# Designing a minibinder for ATP synthase subunit delta

Target, ATP synthase subunit delta from Pseudomonadota: MAEQDSTVARPYAQAAFELARAENQLQAWQDFLELAARLVLEPAVSRLIRTPAVDLPRLVGSLAEVCRGQPGGTLLAGAGSRGENFLRLLVENRRLGLLPDIAARFAVLKTEAEKSLDVTLTSATPVSDEQRARIEDTLNKRFNRSIRLAVQVDAGLIGGARLQVGDRVIDGTVRTGLDKLATALRV

Starting minibinder: SSYFDDDDDEFEDELIEELEDYLEVVDILLSEFYDEMSPEERRIYRILYRATRRVLERRRRRR

This is the structural model for those sequences.
Amino acid sequence: MAEQDSTVARPYAQAAFELARAENQLQAWQDFLELAARLVLEPAVSRLIRTPAVDLPRLVGSLAEVCRGQPGGTLLAGAGSRGENFLRLLVENRRLGLLPDIAARFAVLKTEAEKSLDVTLTSATPVSDEQRARIEDTLNKRFNRSIRLAVQVDAGLIGGARLQVGDRVIDGTVRTGLDKLATALRV
Amino acid sequence: SSYFDDDDDEFEDELIEELEDYLEVVDILLSEFYDEMSPEERRIYRILYRATRRVLERRRRRR
Repeated sequence: MAEQDSTVARPYAQAAFELARAENQLQAWQDFLELAARLVLEPAVSRLIRTPAVDLPRLVGSLAEVCRGQPGGTLLAGAGSRGENFLRLLVENRRLGLLPDIAARFAVLKTEAEKSLDVTLTSATPVSDEQRARIEDTLNKRFNRSIRLAVQVDAGLIGGARLQVGDRVIDGTVRTGLDKLATALRV
Repeated sequence: SSYFDDDDDEFEDELIEELEDYLEVVDILLSEFYDEMSPEERRIYRILYRATRRVLERRRRRR
């Protein structure tokens, strides 16, 4: 029962995390999930959630309206908003009670994403400290993590660059670009 | 959507990620290594950047 709650909450926390990361809104989502968790723990709200005849979709709409303008309420801007859609997903699966567990799991995921990510850039020419800082900032925005950039120089690299991010290699050659465009245009 | 959409979604997500990754490396090349490029390399990478970006935008709208 309580153990199953943390297991069941993980997919919802992961989905919220992936959406928040893709839109660079991790803090906004954390604030929203914390607000929502506090709301479902309120005795009056908790009682309504457990009442069989309650129209939970309407309850979600009402809670979203009350929360607008509050810290954590920015994702509840109206019908179709990210936060309201997330709450409605939980209603459909009768999972509103999981919000405290979802918020806790999201916080763990956010903390781990803030750890550094090792990236190796291989280029044909040396990289200045100023260039390095700009590249790190760009990669930080792309991957939403702190970047530890190592630069390797390979004078044999003709006209391109290569990034290694963990086990993944991204080849920046002209040939790779043409191949990727050919694939994308075929389908 | 039908059952076949799950396989197409995985392919589409992977393709979008590959295009985004490539675009990122080319953006770094054009912003940080432009002066080291030949005029021909500059022209080719600008074409690839714009083409890849356009394809990526079209693919995102289909999702």

The site combines helices, strands and loops, with hydrophobic patches bordered by basic side chains. The binder meets it with two helices. Residues numbered up to 63 below are the binder's, and those above 120 are the target's. All structures and binding effects are computed estimates that experiments would have to confirm.

Each mutant is made from, and compared with, the best design so far.

## Polar contacts along both helices

Problem: Should we worry that Glu20→Met might harm binding?

Solution: No, predicted binding stays about the same. Both side chains only graze the target's Arg142 from helix 1, so little seems to be at stake. Glu20 stays.

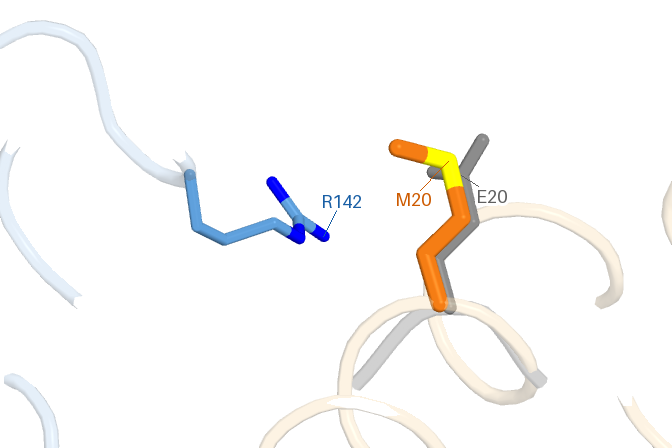
Glu20→Met beside target Arg142, with the old side chain gray, the new one orange and target residues blue. Each close-up shows one of several predicted models, with close polar atoms joined by dashes; the text counts only contacts that most of the models share.

Problem: What is the verdict on Glu41→His, Tyr45→Asn and Thr52→Ser?

Solution: Very unfavorable: predicted binding is far weaker, with no reliable pose. In helix 2, Tyr45 hydrogen-bonds to the backbone of Gly159, Gly172 and Val174 and rests against Thr173 and Val174. Glu41 and Thr52 merely brush Gly159 and Leu181. Asparagine's shorter reach is the likeliest cause, though it is not tested alone.

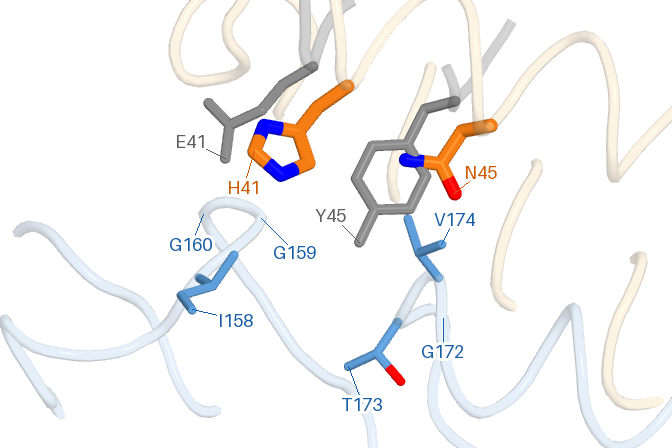
Tyr45→Asn and Glu41→His near target Gly159, Gly172 and Val174.

Problem: Would Glu41→Leu, Arg59→His and Arg61→Ala be a step backward?

Solution: No, in the model it is more like standing still. Leu41 settles against Gly159, while His59 loses arginine's packing and backbone hydrogen bonds at Ala184 and Val187. Position 61 has no lasting contact either way. Gains and losses may cancel, and none of the mutations is kept.

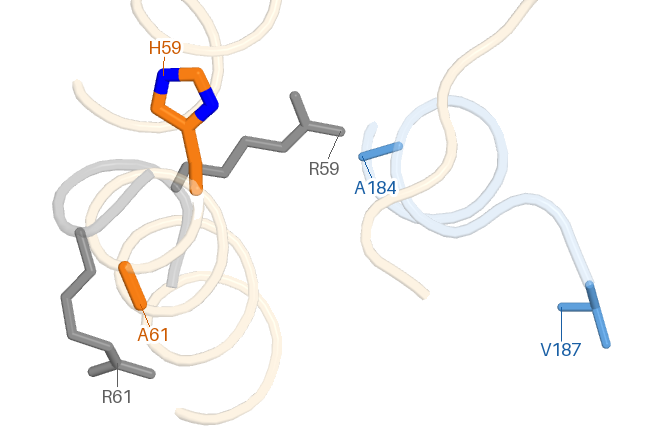
Arg59→His and Arg61→Ala, with target Ala184 and Val187.

## Around the target's Gly177

Problem: Is Leu48→Phe cause for concern?

Solution: Yes, binding is predicted to worsen sharply, and the binder can no longer be placed with confidence. Leu48, in helix 2, nestles against Val174, Gly177 and Leu178. Phenylalanine is also hydrophobic, so its bulky, rigid ring probably just fails to fit.

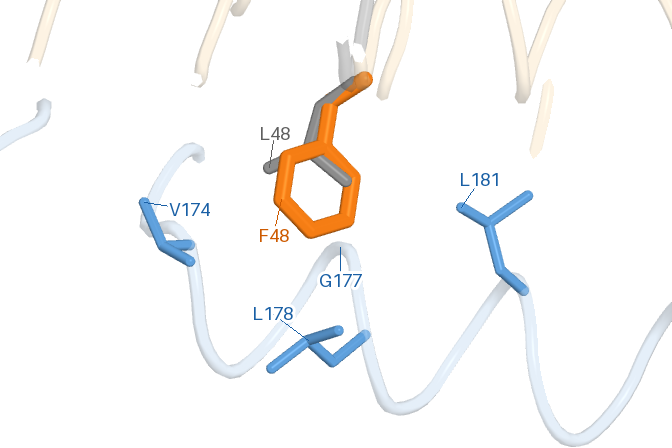
Leu48→Phe among target Val174, Gly177, Leu178 and Leu181.

Problem: How do Tyr22→His, Leu48→Ile and Arg62→Ile fare?

Solution: Badly: computed binding is far weaker and the pose uncertain. Tyr22, in helix 1, covers Gly172, Thr176, Gly177 and Lys180 and hydrogen-bonds to Thr173's backbone. Histidine is shorter, and isoleucine branches earlier than Leu48, so either could spoil the fit. Arg62 hardly reaches Val187.

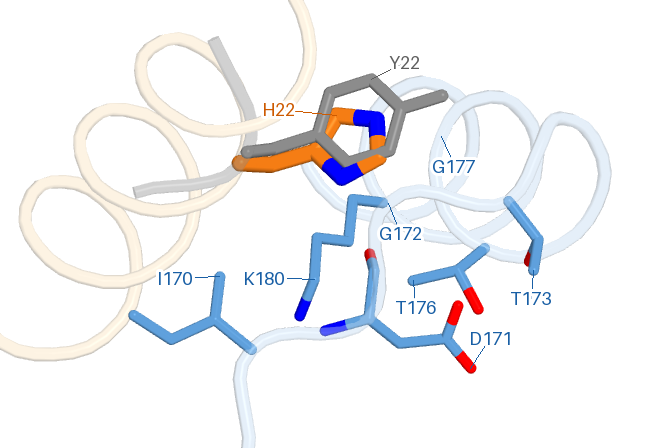
Tyr22→His near target Gly172, Thr173, Gly177 and Lys180.

Problem: Would Tyr22→Gln set the binder back?

Solution: Yes, a long way in the prediction, leaving no dependable pose. This mutant isolates position 22. Glycines expose the target's backbone, which suits a flat ring with a hydroxyl at its tip. Glutamine, like histidine, presumably cannot supply both the coverage and the reach.

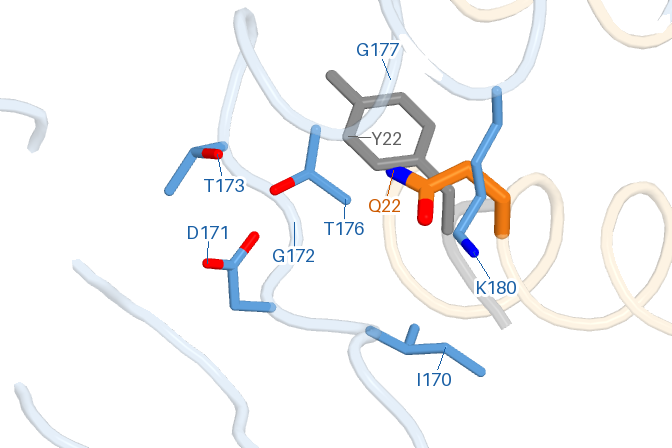
Tyr22→Gln near target Gly172, Thr173, Thr176 and Gly177.

## The basic rim and nearby hydrophobic contacts

Problem: Might Glu20→Asp, Asp21→Asn and Glu41→Asp damage binding?

Solution: Yes, it is predicted to worsen. Asp21 forms salt bridges with Arg142 and Arg168, whereas neutral Asn21 keeps only a hydrogen bond to Arg142 and the contact with Ile170. Asp20 gains a bridge to Arg142, and Asp41 loses touch with Gly159. The new bridge may not repay the lost charge at 21.

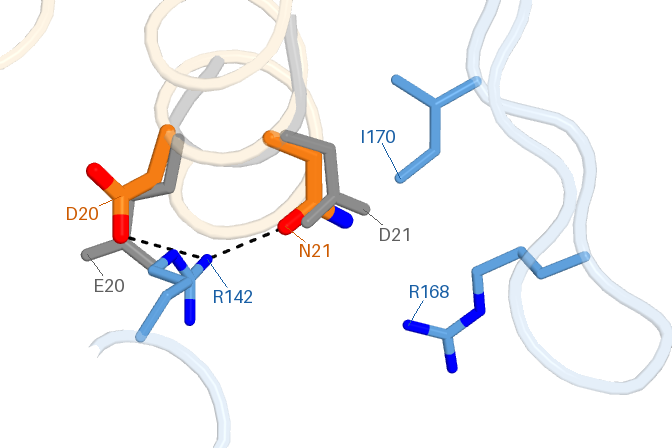
Asp21→Asn and Glu20→Asp beside target Arg142, Arg168 and Ile170.

Problem: What is the verdict on Glu17→Met, Glu18→Asn and Leu29→Phe?

Solution: Unfavorable, with weaker predicted binding. Salt bridges from Glu17 to Arg168 and from Glu18 to Lys180 disappear, although Glu24 gains one to Arg142. Phe29 keeps leucine's contact with Ala161 but not Gly160. Lost charge pairing, poorer packing or both could be responsible.

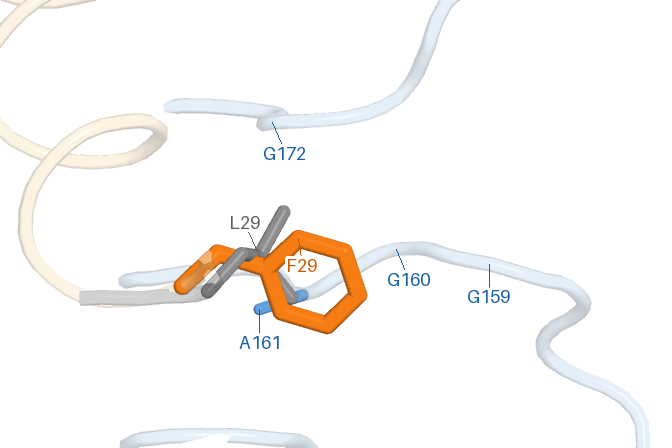
Leu29→Phe near target Gly160 and Ala161.

Problem: Would Glu24→Lys, Leu48→Pro and Arg59→Lys be a step backward?

Solution: Yes, a large one in the model, which finds no convincing pose. Proline removes Leu48's packing surface and tends to break helices. Lys24 brings positive charge toward Arg142, and Lys59 shortens the side chain that reaches Ala184 and Val187. Proline is the chief suspect, but the effects cannot be separated.

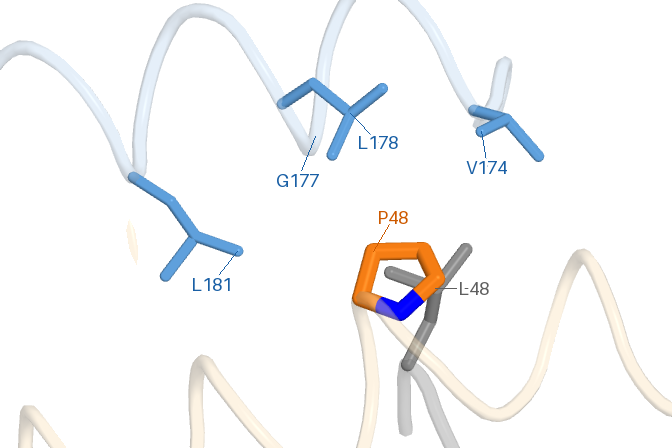
Leu48→Pro beside target Val174, Gly177 and Leu178.

Problem: Should we worry about Val25→Ile?

Solution: No, it is expected to enhance binding. Val25, in helix 1, touches Leu163, Ile170 and Gly172. Isoleucine keeps these and also reaches Ala161, Arg162 and Asp171, suggesting that its extra carbon fills spare room against the target's strands. Although Tyr45 loses contact with Thr173, this becomes the best design so far.

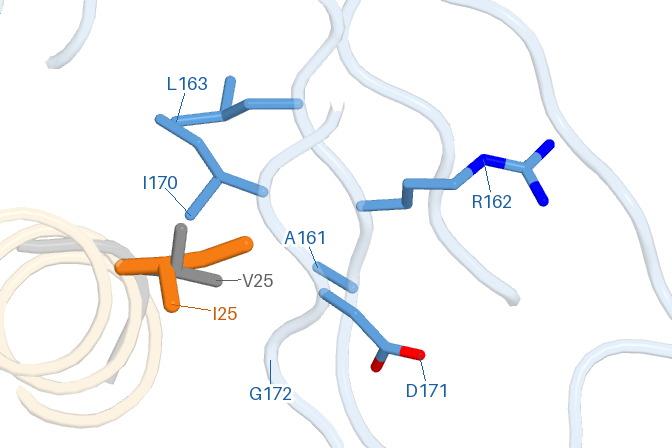
Val25→Ile against target Ala161, Leu163, Ile170 and Gly172.

## The two ends of the site

Problem: What should we make of Glu18→Thr, Leu19→Ala and Glu32→Gln?

Solution: They are very unfavorable, with far weaker predicted binding and no trustworthy pose. Glu18 pairs with Lys180, and Leu19 leans on Ala184. Glu32 pairs with Arg134, hydrogen-bonds to Gln131 and touches Ile135. Removing both charges while trimming a hydrophobic side chain may loosen helix 1 at both ends.

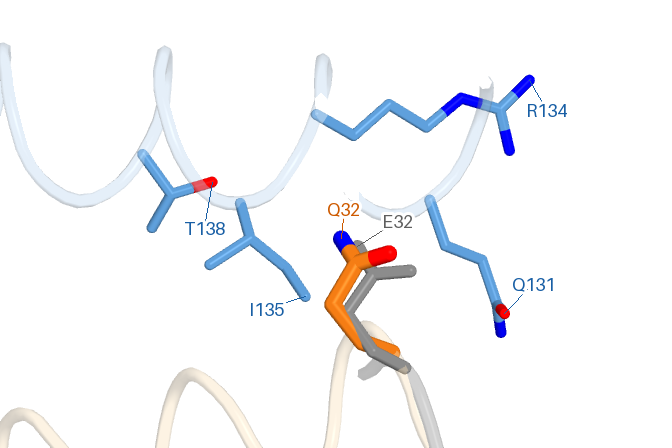
Glu32→Gln near target Gln131, Arg134 and Ile135.

Problem: Do Leu15→His, Glu18→Gly and Leu19→Trp lose ground?

Solution: Yes, computed binding falls steeply and the placement becomes unreliable. Both leucines lie against Ala184, where polar histidine or bulky tryptophan may fit poorly. Glycine gives up the bridge to Lys180 and can destabilize a helix. Any of these could contribute.

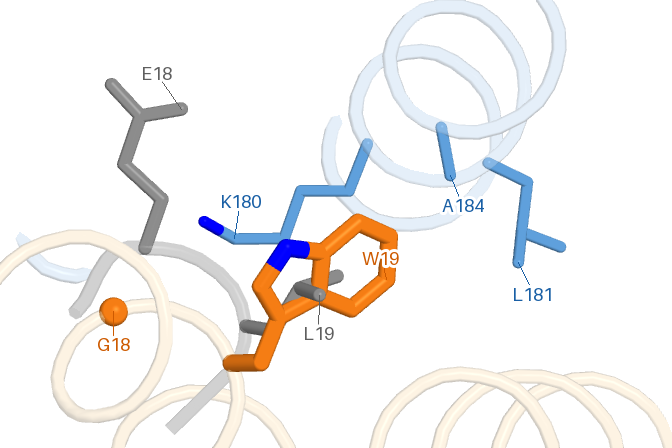
Leu19→Trp and Glu18→Gly near target Lys180, Leu181 and Ala184.

Problem: Could Ala51→Ile hurt binding?

Solution: It seems to leave predicted binding alone. Either side chain meets Leu181 from helix 2, so the added bulk finds no new partner, and Leu48 slips away from Leu178. Ala51 stays.

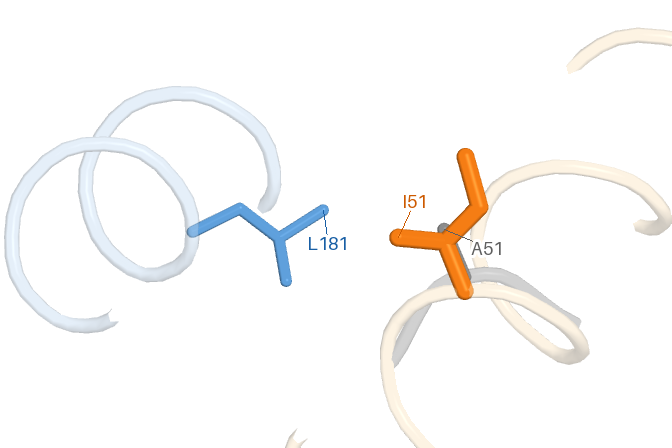
Ala51→Ile beside target Leu181.

Problem: What is the verdict on Leu19→Glu, Phe33→Lys and Thr52→Ile?

Solution: Strongly unfavorable for predicted binding, with no clear pose. Charges replace Leu19, against Ala184, and Phe33, against Ser123, Val127 and Ile135. Burying charge on such largely nonpolar surfaces is a plausible cost. Thr52 only skims Leu181, and the effect of changing it is unresolved.

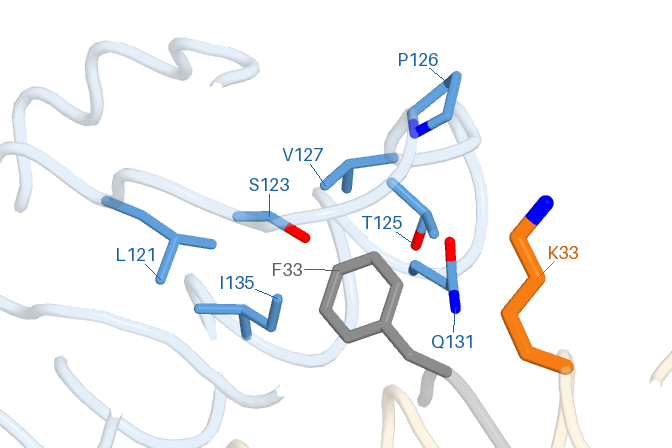
Phe33→Lys near target Leu121, Ser123, Val127 and Ile135.

Problem: Would Arg59→Phe be a step backward?

Solution: No, modelled binding holds about level. Phenylalanine loses the hydrogen bond to Ala184's backbone but lies against Ala184 and Val187. Nearby, Leu15 gains contact with Thr183, while Leu19 loses Ala184 and Tyr22 loses Lys180. As with histidine earlier, arginine appears replaceable, but Arg59 stays.

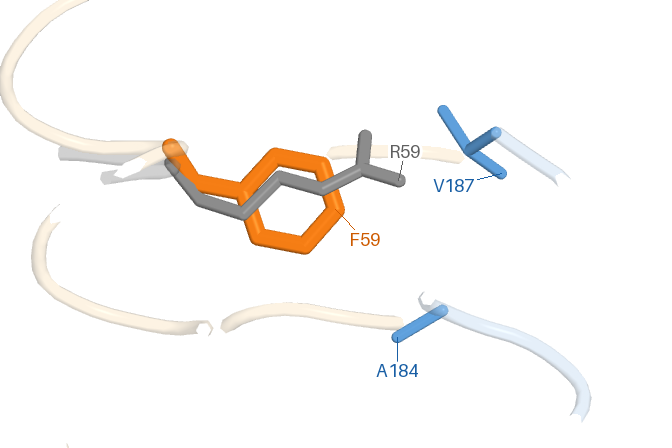
Arg59→Phe beside target Ala184 and Val187.

Problem: Are Glu18→Ser, Glu24→Val and Glu36→Asp cause for concern?

Solution: No, together they are predicted to improve binding, and all are kept. Ser18 trades the salt bridge with Lys180 for a hydrogen bond. Val24 rests against Arg142, as glutamate did, and may suit its nonpolar stem. Asp36 keeps contact with Thr125 and adds a hydrogen bond to it. No mutation can be credited alone, but the Glu18 bridge is evidently dispensable here.

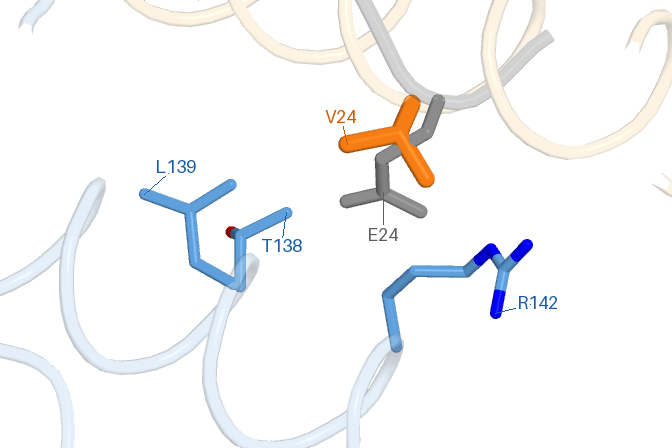
Glu24→Val near target Thr138, Leu139 and Arg142.

## The whole interface

The best design overall carries Val25→Ile, Glu18→Ser, Glu24→Val and Glu36→Asp. It is predicted to bind far better than the start, with a confidently modelled interface.

Final sequence: SSYFDDDDDEFEDELIESLEDYLVIVDILLSEFYDDMSPEERRIYRILYRATRRVLERRRRRR

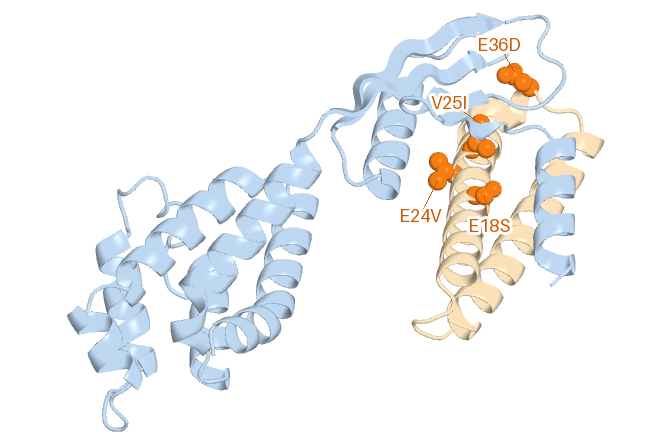
The final complex, with the target pale blue, the binder pale orange and side chains that differ from the start as orange spheres.

The predictions favor a closely fitted core: tyrosine at binder position 22 over the target's Gly172 to Lys180 stretch, isoleucine at 25 against the strands, and leucine at 48 beside Val174, Gly177 and Leu178. Evidence from combined mutations also supports Tyr45 for backbone hydrogen bonds and hydrophobic side chains at 15, 19, 29 and 33.

Around that core, they favor acids at 17, 21 and 32, facing the target's arginines, and the combination of Ser18, Val24 and Asp36. Positions 20, 51 and 59 tolerate some change. The substitutions to avoid are a smaller polar residue at 22 and a bulky ring at 48, and probably also proline within a helix or charge on the hydrophobic contacts.